Researcher: A glutamate sits in the middle of an acidic loop, next to a patch of hydrophobic side chains, on the molybdopterin synthase sulfur carrier subunit from Mycenaceae. That protein is our target, and the binder is a nanobody.

The target sequence is MDVQDKVEINVLYFAAASTATGLSQETISVPLNLPLSRLGNILVARHPKATDLSKILDGSQWSVDEEMVDEPETVELKGGEEVAIICPVSGG

The starting nanobody is EVQLVESGGGLVQPGGSLRLSCAASGFIFNHARMSWVRQAPGKGLEWVATIKGKGGTTDYVDSVKGRFTISRDNAKKSLYLQMNSLRAEDTAVYYCAKTHPLLELLYYRGQGTLVTVSS

Computed backbone of the complex, before any changes:
């Protein structure tokens, strides 16, 4: 039996993502060292009624602890982070 | 659900001091950006002070700089506002708020605590 190290993060939803999930934020448990690039699939799985969420996330950028993340695959979640889903507003 | 409960308001004379507290629950407090905002009678909401979750950097509206100090205790999931040298124009309902610098269209706040500065 494996003991999985889990950590908690805050996820913040804005604009289309908030509308799709019905939430402004949630605290979720994720595996320690989860690459940020894989968080989207976890969020989609958690919100099956948010049928547009996957497309919204594809068009969105990520922020961790108030800093924009250019390459989500290079960031691993260690616990305690505030992760925001940020939609481009124009020309983007 | 995010819950923010302010306390510590009251009646104080000009030049006096008061310390406001805010108890937070429903989110991971340590990395959350927290702010105090206030609403004076007949006026809109005014931002007062902010403290970042990471690094603890603070910022203040000019009218309170040098008199007010925002602080936090992450172990107690609590936010504080130390208010010194109070003036009549500081009279307001003070709200604890959870904010984000990139997406400030939506934020959470409590019910507020009344501070009255009067002779």
């Amino acid at each position: 039996m494996d003991v999985q190290d889990k950590v908690e993060i805050n996820v913040l939803y804005f604009a289309a993502a908030s509308t799709a999930t019905g939430l402004s934020q949630e605290t979720i448990s994720v595996p320690l060292n989860l690459p940020l690039s894989r968080l989207g699939n976890i969020l989609v799985a958690r919100h099956p009624k948010a049928t547009d969420l996957s497309k919204i996330l594809d068009g969105s950028q990520w922020s961790v602890d108030e800093e924009m993340v250019d390459e989500p695959e290079t960031v691993e979640l260690k616990g305690g982070e505030e992760v925001a889903i940020i939609c481009p507003v124009s020309g983007g | 659900e995010v819950q923010l409960v302010e306390s510590g308001g009251g009646l104080v004379q000009p030049g006096g001091s008061l310390r406001l507290s805010c108890a937070a629950s429903g989110f991971i407090f340590n990395h959350a950006r927290m702010s105090w905002v206030r609403q004076a009678p007949g006026k809109g909401l005014e931002w007062v002070a902010t403290i970042k979750g990471k690094g603890g950097t603070t910022d203040y509206v000019d009218s309170v700089k040098g008199r007010f100090t925002i602080s936090r205790d992450n172990a107690k999931k609590s936010l504080y506002l130390q208010m010194n040298s109070l003036r009549a124009e500081d009279t307001a309902v003070y709200y604890c708020a959870k904010t984000h610098p990139l997406l400030e269209l939506l934020y959470y706040r409590g019910q507020g605590t009344l501070v009255t500065v009067s002779s």

How do they meet?

Modeller: All structures and binding effects here are computed rather than measured, so they may be mistaken. Numbering runs sequentially along each chain, without an antibody scheme.

That glutamate is the target's Glu66, touched by the binder's Arg33 and Pro101. In the nanobody's first binding loop, CDR1, Ile28 rests on the target strand around Ile9, and His31 hydrogen-bonds to target Asp65. The third loop, CDR3, covers the target's Leu12, Phe14, Met68 and Ile86.

Researcher: The first candidate changes the binder's isoleucine 28 to valine, arginine 33 to isoleucine and leucine 103 to tyrosine. What happens?

Modeller: Predicted binding is weaker, so the starting design stays. The replacements shorten the side chain on the target strand, remove a positive charge beside target Glu66 and enlarge the group against target Phe14. No reliable pose emerges to show which matters.

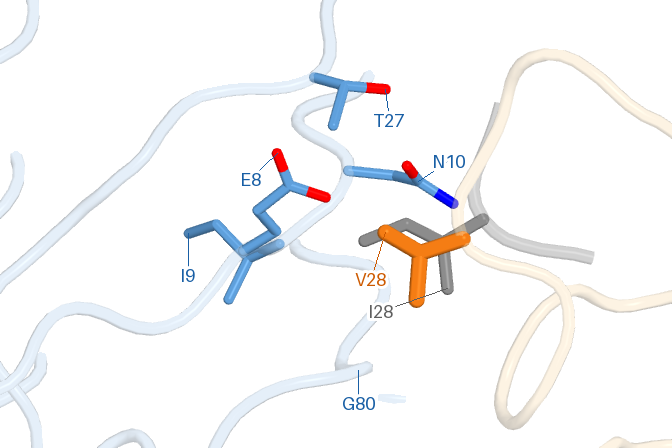
Isoleucine 28 to valine near target Glu8, Ile9 and Asn10, with the old side chain gray, the new one orange and target residues blue. Dashes in these pictures mark polar contacts in a single prediction; some don't hold up in repeat predictions, and the text doesn't count them.

Researcher: What about proline 101 to histidine, in CDR3?

Modeller: Predicted affinity rises, making this the best design so far. Proline only rests against target Glu66, whereas histidine keeps that contact and adds a backbone hydrogen bond. Proline has no amide hydrogen to donate, so the gain may come from the backbone more than the new ring. Binder Leu102 also reaches Glu66, though binder Lys98 loses its hydrogen bond to target Gln25.

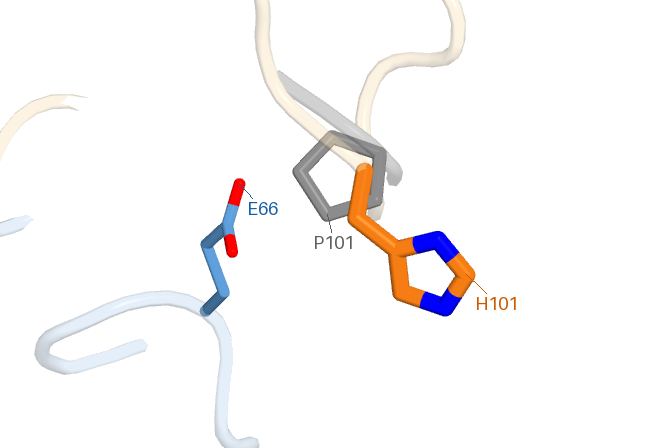
Proline 101 to histidine, beside target Glu66.

Researcher: With His101 carried forward, how do phenylalanine 27 to asparagine, alanine 32 to arginine and histidine 100 to serine fare?

Modeller: The calculation strongly disfavors them. Beforehand, Phe27 and Ala32 in CDR1 only graze the target, while His100 lies against target Leu12 and Glu66. Serine may be too small there, but the candidate cannot be placed with confidence, and any of the replacements could be responsible.

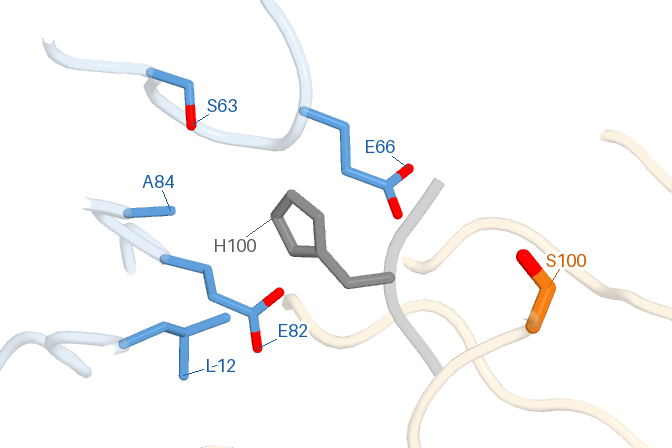
Histidine 100 to serine, among target Leu12, Glu66 and Ala84.

Researcher: And threonine 57 to alanine, histidine 100 to phenylalanine and tyrosine 107 to leucine?

Modeller: Predicted binding is much stronger, and all three join the best design so far. Phe100 keeps histidine's contacts with target Leu12 and Glu66 and extends to Phe14, Ala84 and Ile86. A nonpolar ring plausibly suits this largely hydrophobic patch. Position 107 trades target Leu12 and Ser24 for Phe14, while position 57 in CDR2 makes no steady contact either way.

The gain comes despite binder Lys54 losing its salt bridge to target Asp65, and binder His101 its packing against Glu66. Because the replacements arrive together, none can take sole credit.

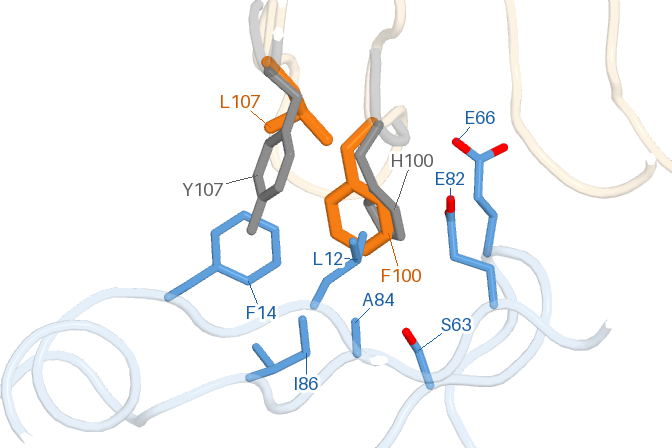
Histidine 100 to phenylalanine and tyrosine 107 to leucine, with target Leu12, Phe14, Ala84 and Ile86.

Researcher: From there, what comes of phenylalanine 27 to threonine, phenylalanine 100 to methionine and leucine 103 to asparagine?

Modeller: Predicted affinity falls sharply. Binder Phe27 only skims the target, but Phe100 and Leu103 both touch target Phe14. Losing the ring and putting a polar amide nearby could disrupt that hydrophobic cluster, although there is no dependable pose to confirm it.

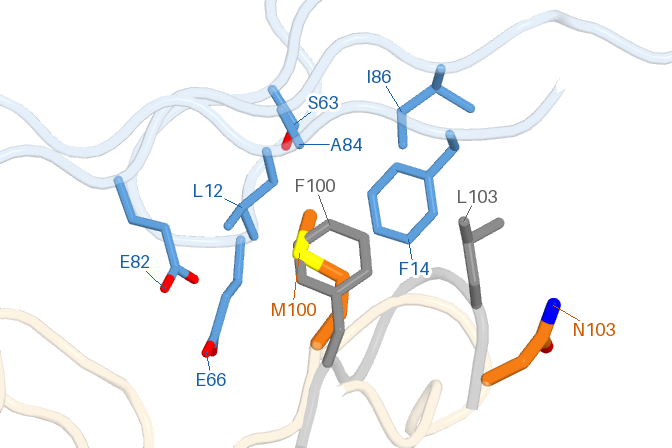
Phenylalanine 100 to methionine and leucine 103 to asparagine, with target Leu12, Phe14 and Ile86.

Researcher: What does arginine 33 to tyrosine do by itself?

Modeller: The predicted effect is strongly negative. In the best design so far, this CDR1 arginine forms a salt bridge with target Glu66. Neutral tyrosine instead touches target Met68, and the nanobody shifts, shedding contacts with target Ile9, Phe14 and Gln25. The charge pair probably helps hold the binder in position.

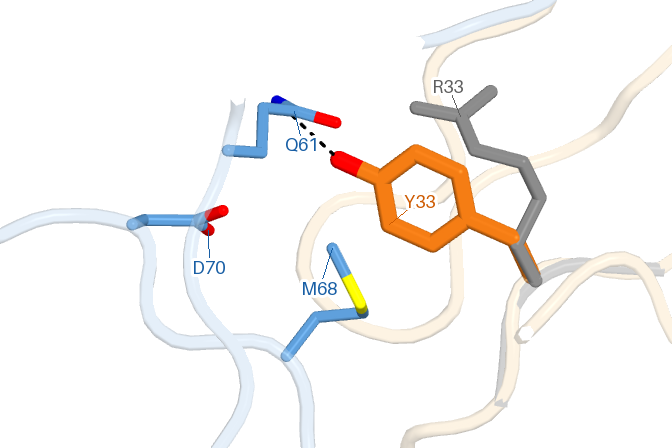
Arginine 33 to tyrosine, with target Gln61, Met68 and Asp70.

Researcher: How about leucine 102 to phenylalanine, in CDR3?

Modeller: That candidate is expected to be a much weaker binder. Leucine lies against target Glu66 and Met68. The ring keeps both and adds Ser63 and Glu67, while binder Tyr108 loses its hydrogen bond to target Ser24. Extra contact need not help, perhaps because here it presses a bulky nonpolar group against polar residues.

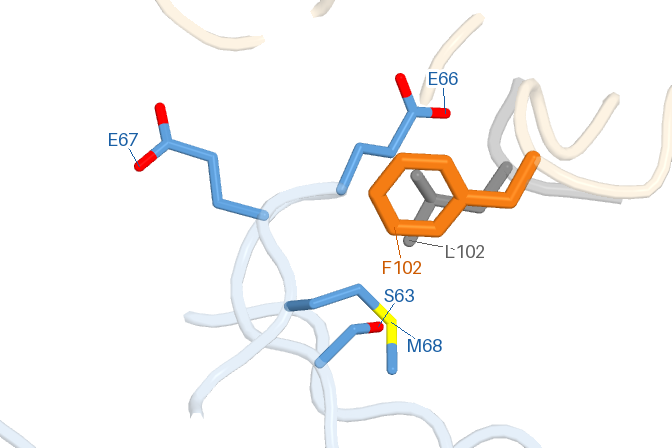
Leucine 102 to phenylalanine, beside target Ser63, Glu66, Glu67 and Met68.

Researcher: And threonine 99 to aspartate, in the same loop?

Modeller: Predicted binding is far weaker. Threonine only brushes target Glu66, and the aspartate candidate has no trustworthy pose. Repulsion from the acidic loop is one possible cause, and a change in the shape of CDR3 is another.

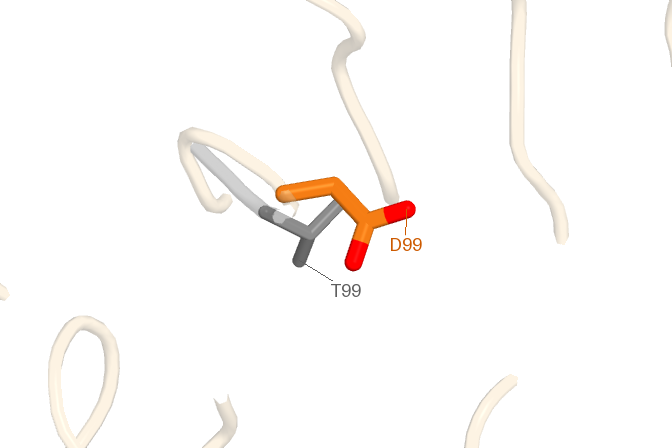
Threonine 99 to aspartate, with no target residue near enough to draw.

Researcher: What is the result of leucine 102 to tyrosine?

Modeller: A large fall in predicted affinity. Tyrosine keeps target Met68 and reaches Ile86 but leaves Glu66. Binder Lys54 gains contact with target Asp65, which does not compensate. The ring may fit this spot poorly even with a polar hydroxyl.

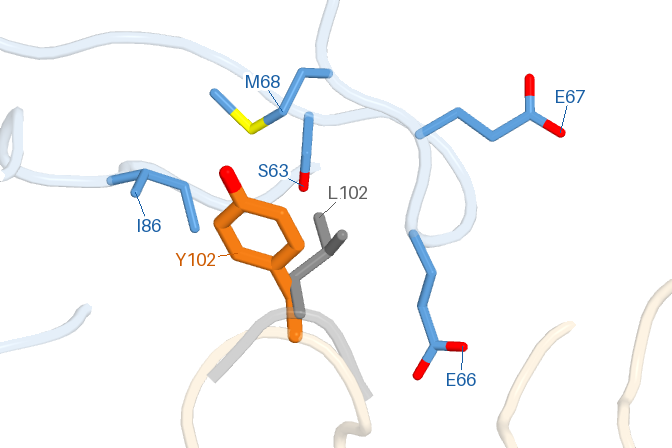
Leucine 102 to tyrosine, near target Glu66, Met68 and Ile86.

Researcher: Suppose histidine 101 goes back to proline?

Modeller: The calculation disfavors it, so histidine stays. The backbone hydrogen bond to target Glu66 gives way to simple packing. Binder Phe100 also loses touch with Glu66, and binder Tyr108 with target Gln25. This supports the idea that an available backbone amide is useful here.

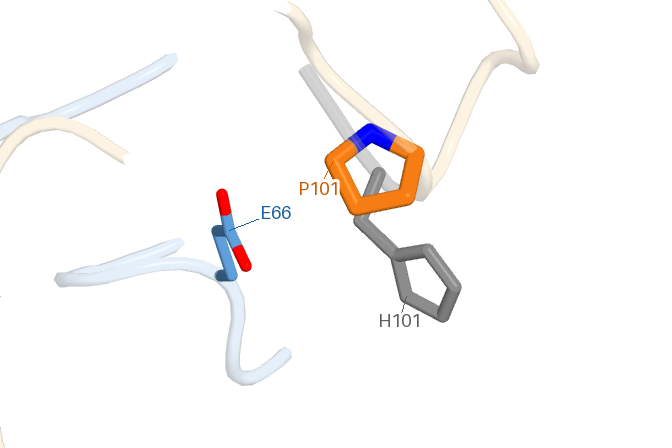
Histidine 101 to proline, beside target Glu66.

Researcher: What about phenylalanine 100 to alanine?

Modeller: Predicted affinity falls steeply. The ring spans target Leu12, Phe14, Glu66, Ala84 and Ile86, whereas alanine's methyl reaches only Phe14. Binder His101 also loses its backbone bond to Glu66, although binder Lys54 regains its salt bridge with target Asp65. The ring appears both to fill the patch and to position its neighbours.

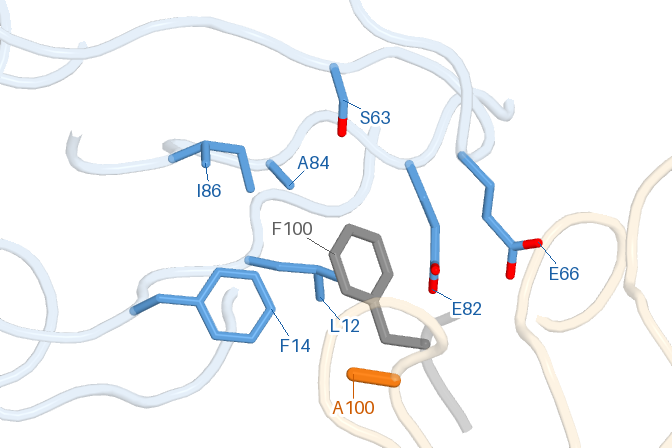
Phenylalanine 100 to alanine, among target Leu12, Phe14, Ala84 and Ile86.

Researcher: How does the candidate with histidine 31 to asparagine, arginine 33 to asparagine and lysine 98 to histidine compare?

Modeller: It is heavily disfavored by the calculation. The original residues each meet a target carboxylate: His31 hydrogen-bonds to Asp65, while Arg33 and Lys98 form salt bridges with Glu66 and Glu82. Lost charge complementarity is a reasonable explanation, but the new pose is too uncertain to read.

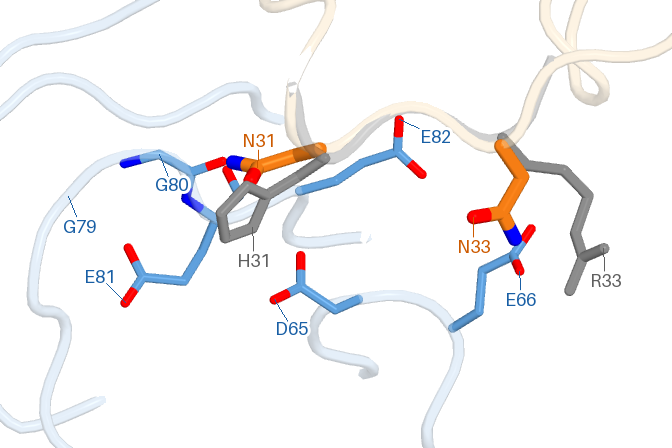
Histidine 31 to asparagine and arginine 33 to asparagine, near target Asp65, Glu66 and Glu82.

Researcher: And histidine 31 to arginine alone?

Modeller: Predicted binding is essentially unchanged, and histidine is retained. Arginine sits against the same target residues, Asp65, Gly80 and Glu81. It makes a salt bridge to Asp65 and hydrogen-bonds to the backbone of Gly79 instead of Gly80. One set of polar interactions seems to substitute for the other.

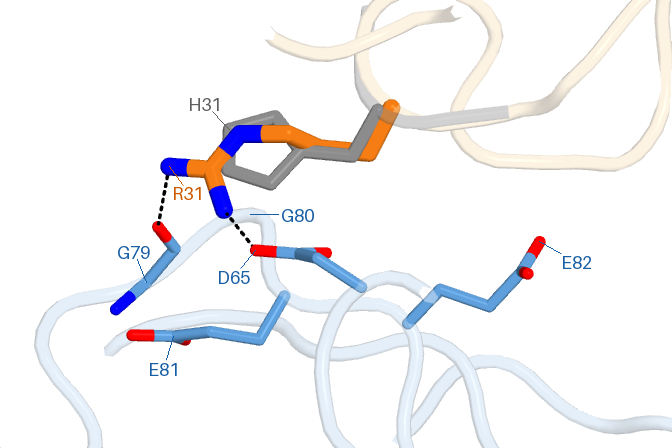
Histidine 31 to arginine, with target Asp65, Gly79, Gly80 and Glu81.

Researcher: What follows from phenylalanine 100 to leucine, leucine 102 to tyrosine and tyrosine 108 to aspartate?

Modeller: The predicted effect is large and negative. These CDR3 positions normally meet the target's hydrophobic patch, Met68 and Ser24, respectively, and no convincing pose remains. Tyrosine at 102 is already strongly disfavored alone, so this says little about position 108.

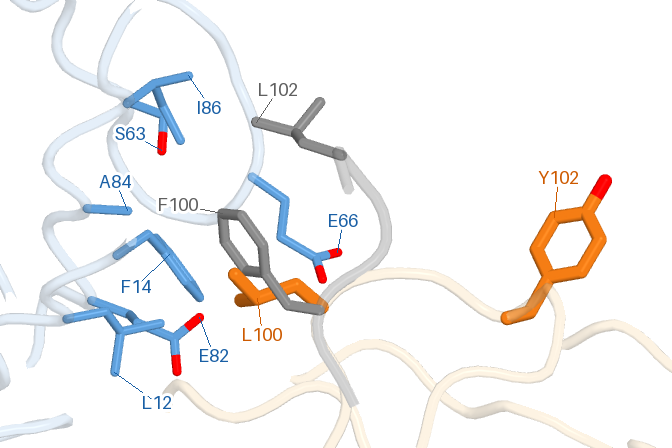
Phenylalanine 100 to leucine and leucine 102 to tyrosine, with target Leu12, Phe14, Glu66 and Ile86.

Researcher: How does leucine 102 to methionine fare?

Modeller: It is expected to give a weaker binder. Methionine preserves leucine's contacts with target Glu66 and Met68 and adds Ser63, so the contacts do not explain the drop. Holding a more flexible side chain still may carry a cost.

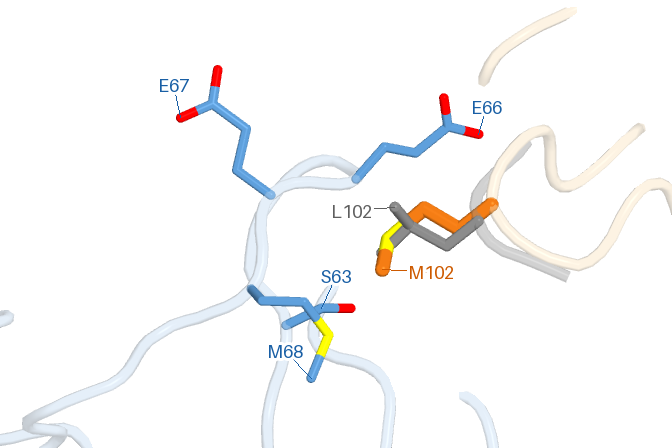
Leucine 102 to methionine, beside target Ser63, Glu66 and Met68.

Researcher: And leucine 102 to tryptophan?

Modeller: Predicted binding is much weaker. Tryptophan gives up target Glu66 and Met68 and finds no stable contact in their place, suggesting that it is too bulky to settle here. Binder Lys54 recovers its salt bridge to target Asp65 without making up the difference.

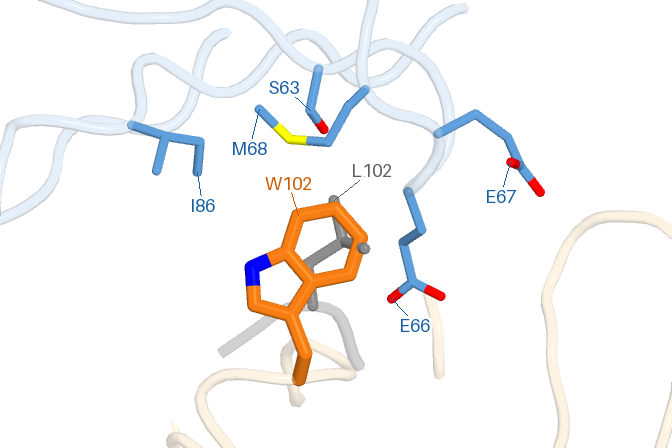
Leucine 102 to tryptophan, near target Glu66, Met68 and Ile86.

Researcher: What does phenylalanine 100 to leucine do on its own?

Modeller: Predicted affinity falls a long way. Leucine still touches target Phe14 and Glu66 but misses Leu12, Ala84 and Ile86. Being hydrophobic is apparently not enough, and the reach and flat face of the ring probably matter.

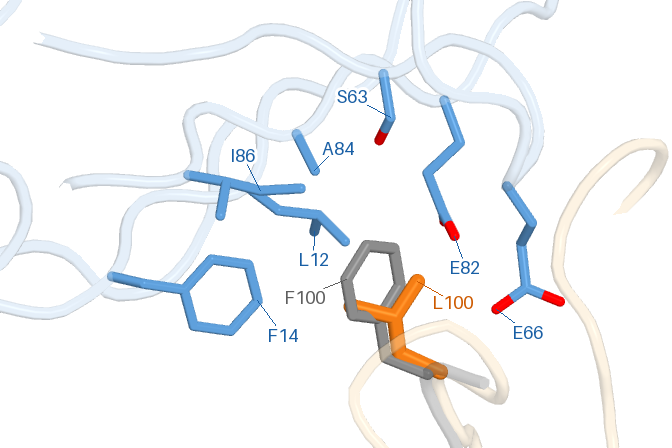
Phenylalanine 100 to leucine, among target Leu12, Phe14, Glu66, Ala84 and Ile86.

Researcher: What about isoleucine 28 to asparagine, histidine 31 to leucine and arginine 33 to lysine, all in CDR1?

Modeller: The calculation disfavors this candidate by a wide margin. Asn28 hydrogen-bonds to target Thr27 but loses isoleucine's packing along Glu8, Ile9 and Asn10. Leu31 moves onto that strand, abandoning histidine's hydrogen bonds to target Asp65 and Gly80. Lys33 preserves the salt bridge to target Glu66, so the other replacements are likelier causes, though neither is isolated.

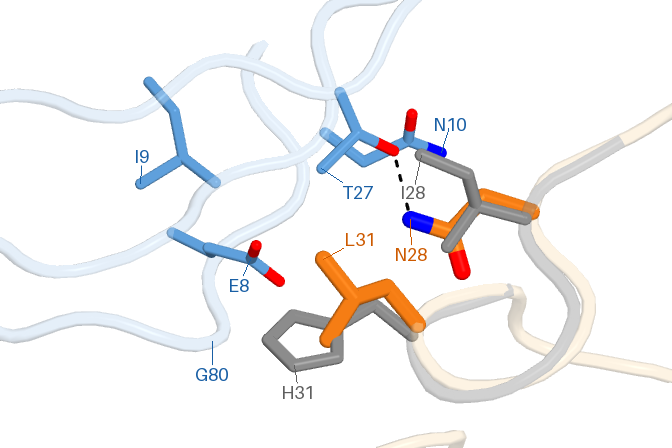
Histidine 31 to leucine and isoleucine 28 to asparagine, with target Glu8, Ile9, Asn10 and Thr27.

Researcher: And histidine 31 to tyrosine?

Modeller: Predicted binding is far weaker. Tyrosine touches only target Gly80, losing the contact with Glu81 and the hydrogen bonds to Asp65 and the Gly80 backbone. Since arginine is tolerated, the problem is probably the shape and hydrogen-bonding geometry of the phenol more than size alone.

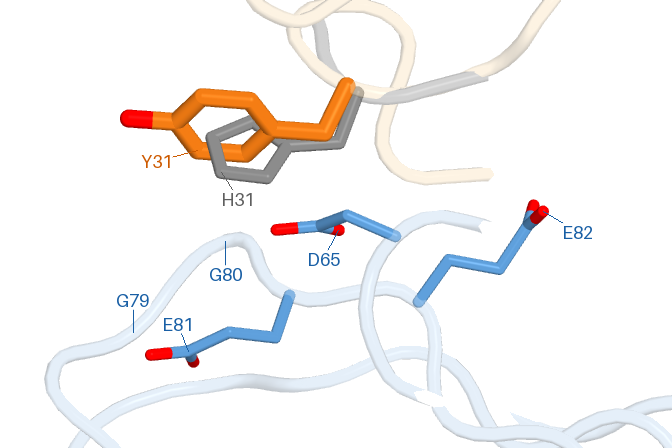
Histidine 31 to tyrosine, near target Asp65, Gly80 and Glu81.

Researcher: Which design comes out best overall?

Modeller: The one combining proline 101 to histidine with threonine 57 to alanine, histidine 100 to phenylalanine and tyrosine 107 to leucine. It is expected to be a much stronger binder than the starting nanobody, with moderate confidence in the modelled interface.

Its sequence is EVQLVESGGGLVQPGGSLRLSCAASGFIFNHARMSWVRQAPGKGLEWVATIKGKGGATDYVDSVKGRFTISRDNAKKSLYLQMNSLRAEDTAVYYCAKTFHLLELLLYRGQGTLVTVSS

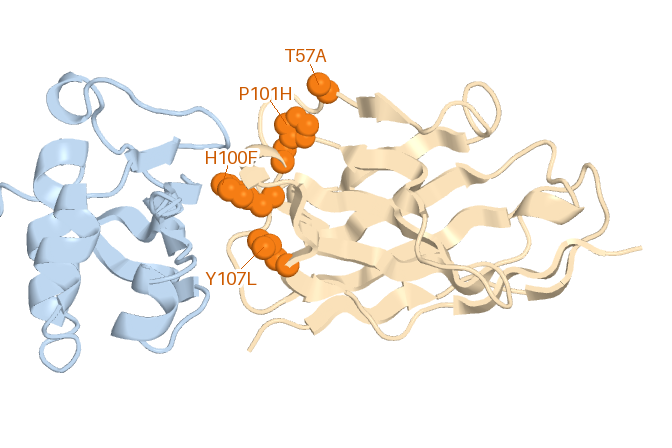
The whole final complex, with the target pale blue, the binder pale orange and side chains that differ from the start as orange spheres.

Researcher: So what does this target want from a binder?

Modeller: The predictions favor a hydrophobic centre bordered by partners for the target's acidic residues. Binder Phe100 covers the patch formed by target Leu12, Phe14, Ala84 and Ile86, and the binder's Leu103, Leu105 and Leu107 gather around Phe14.

At target Glu66, they favor a positive charge at binder position 33, a backbone able to hydrogen-bond at 101, and leucine at 102, which also meets target Met68. Histidine or arginine at binder position 31 suits target Asp65. The binder's Ile28 on the strand, Lys98 at target Glu82 and Tyr108 at target Ser24 line the rim, though none is varied alone.

The predictions argue against smaller side chains at binder position 100, proline at 101, aromatic rings or methionine at 102, tyrosine at 31 or 33, and aspartate at 99.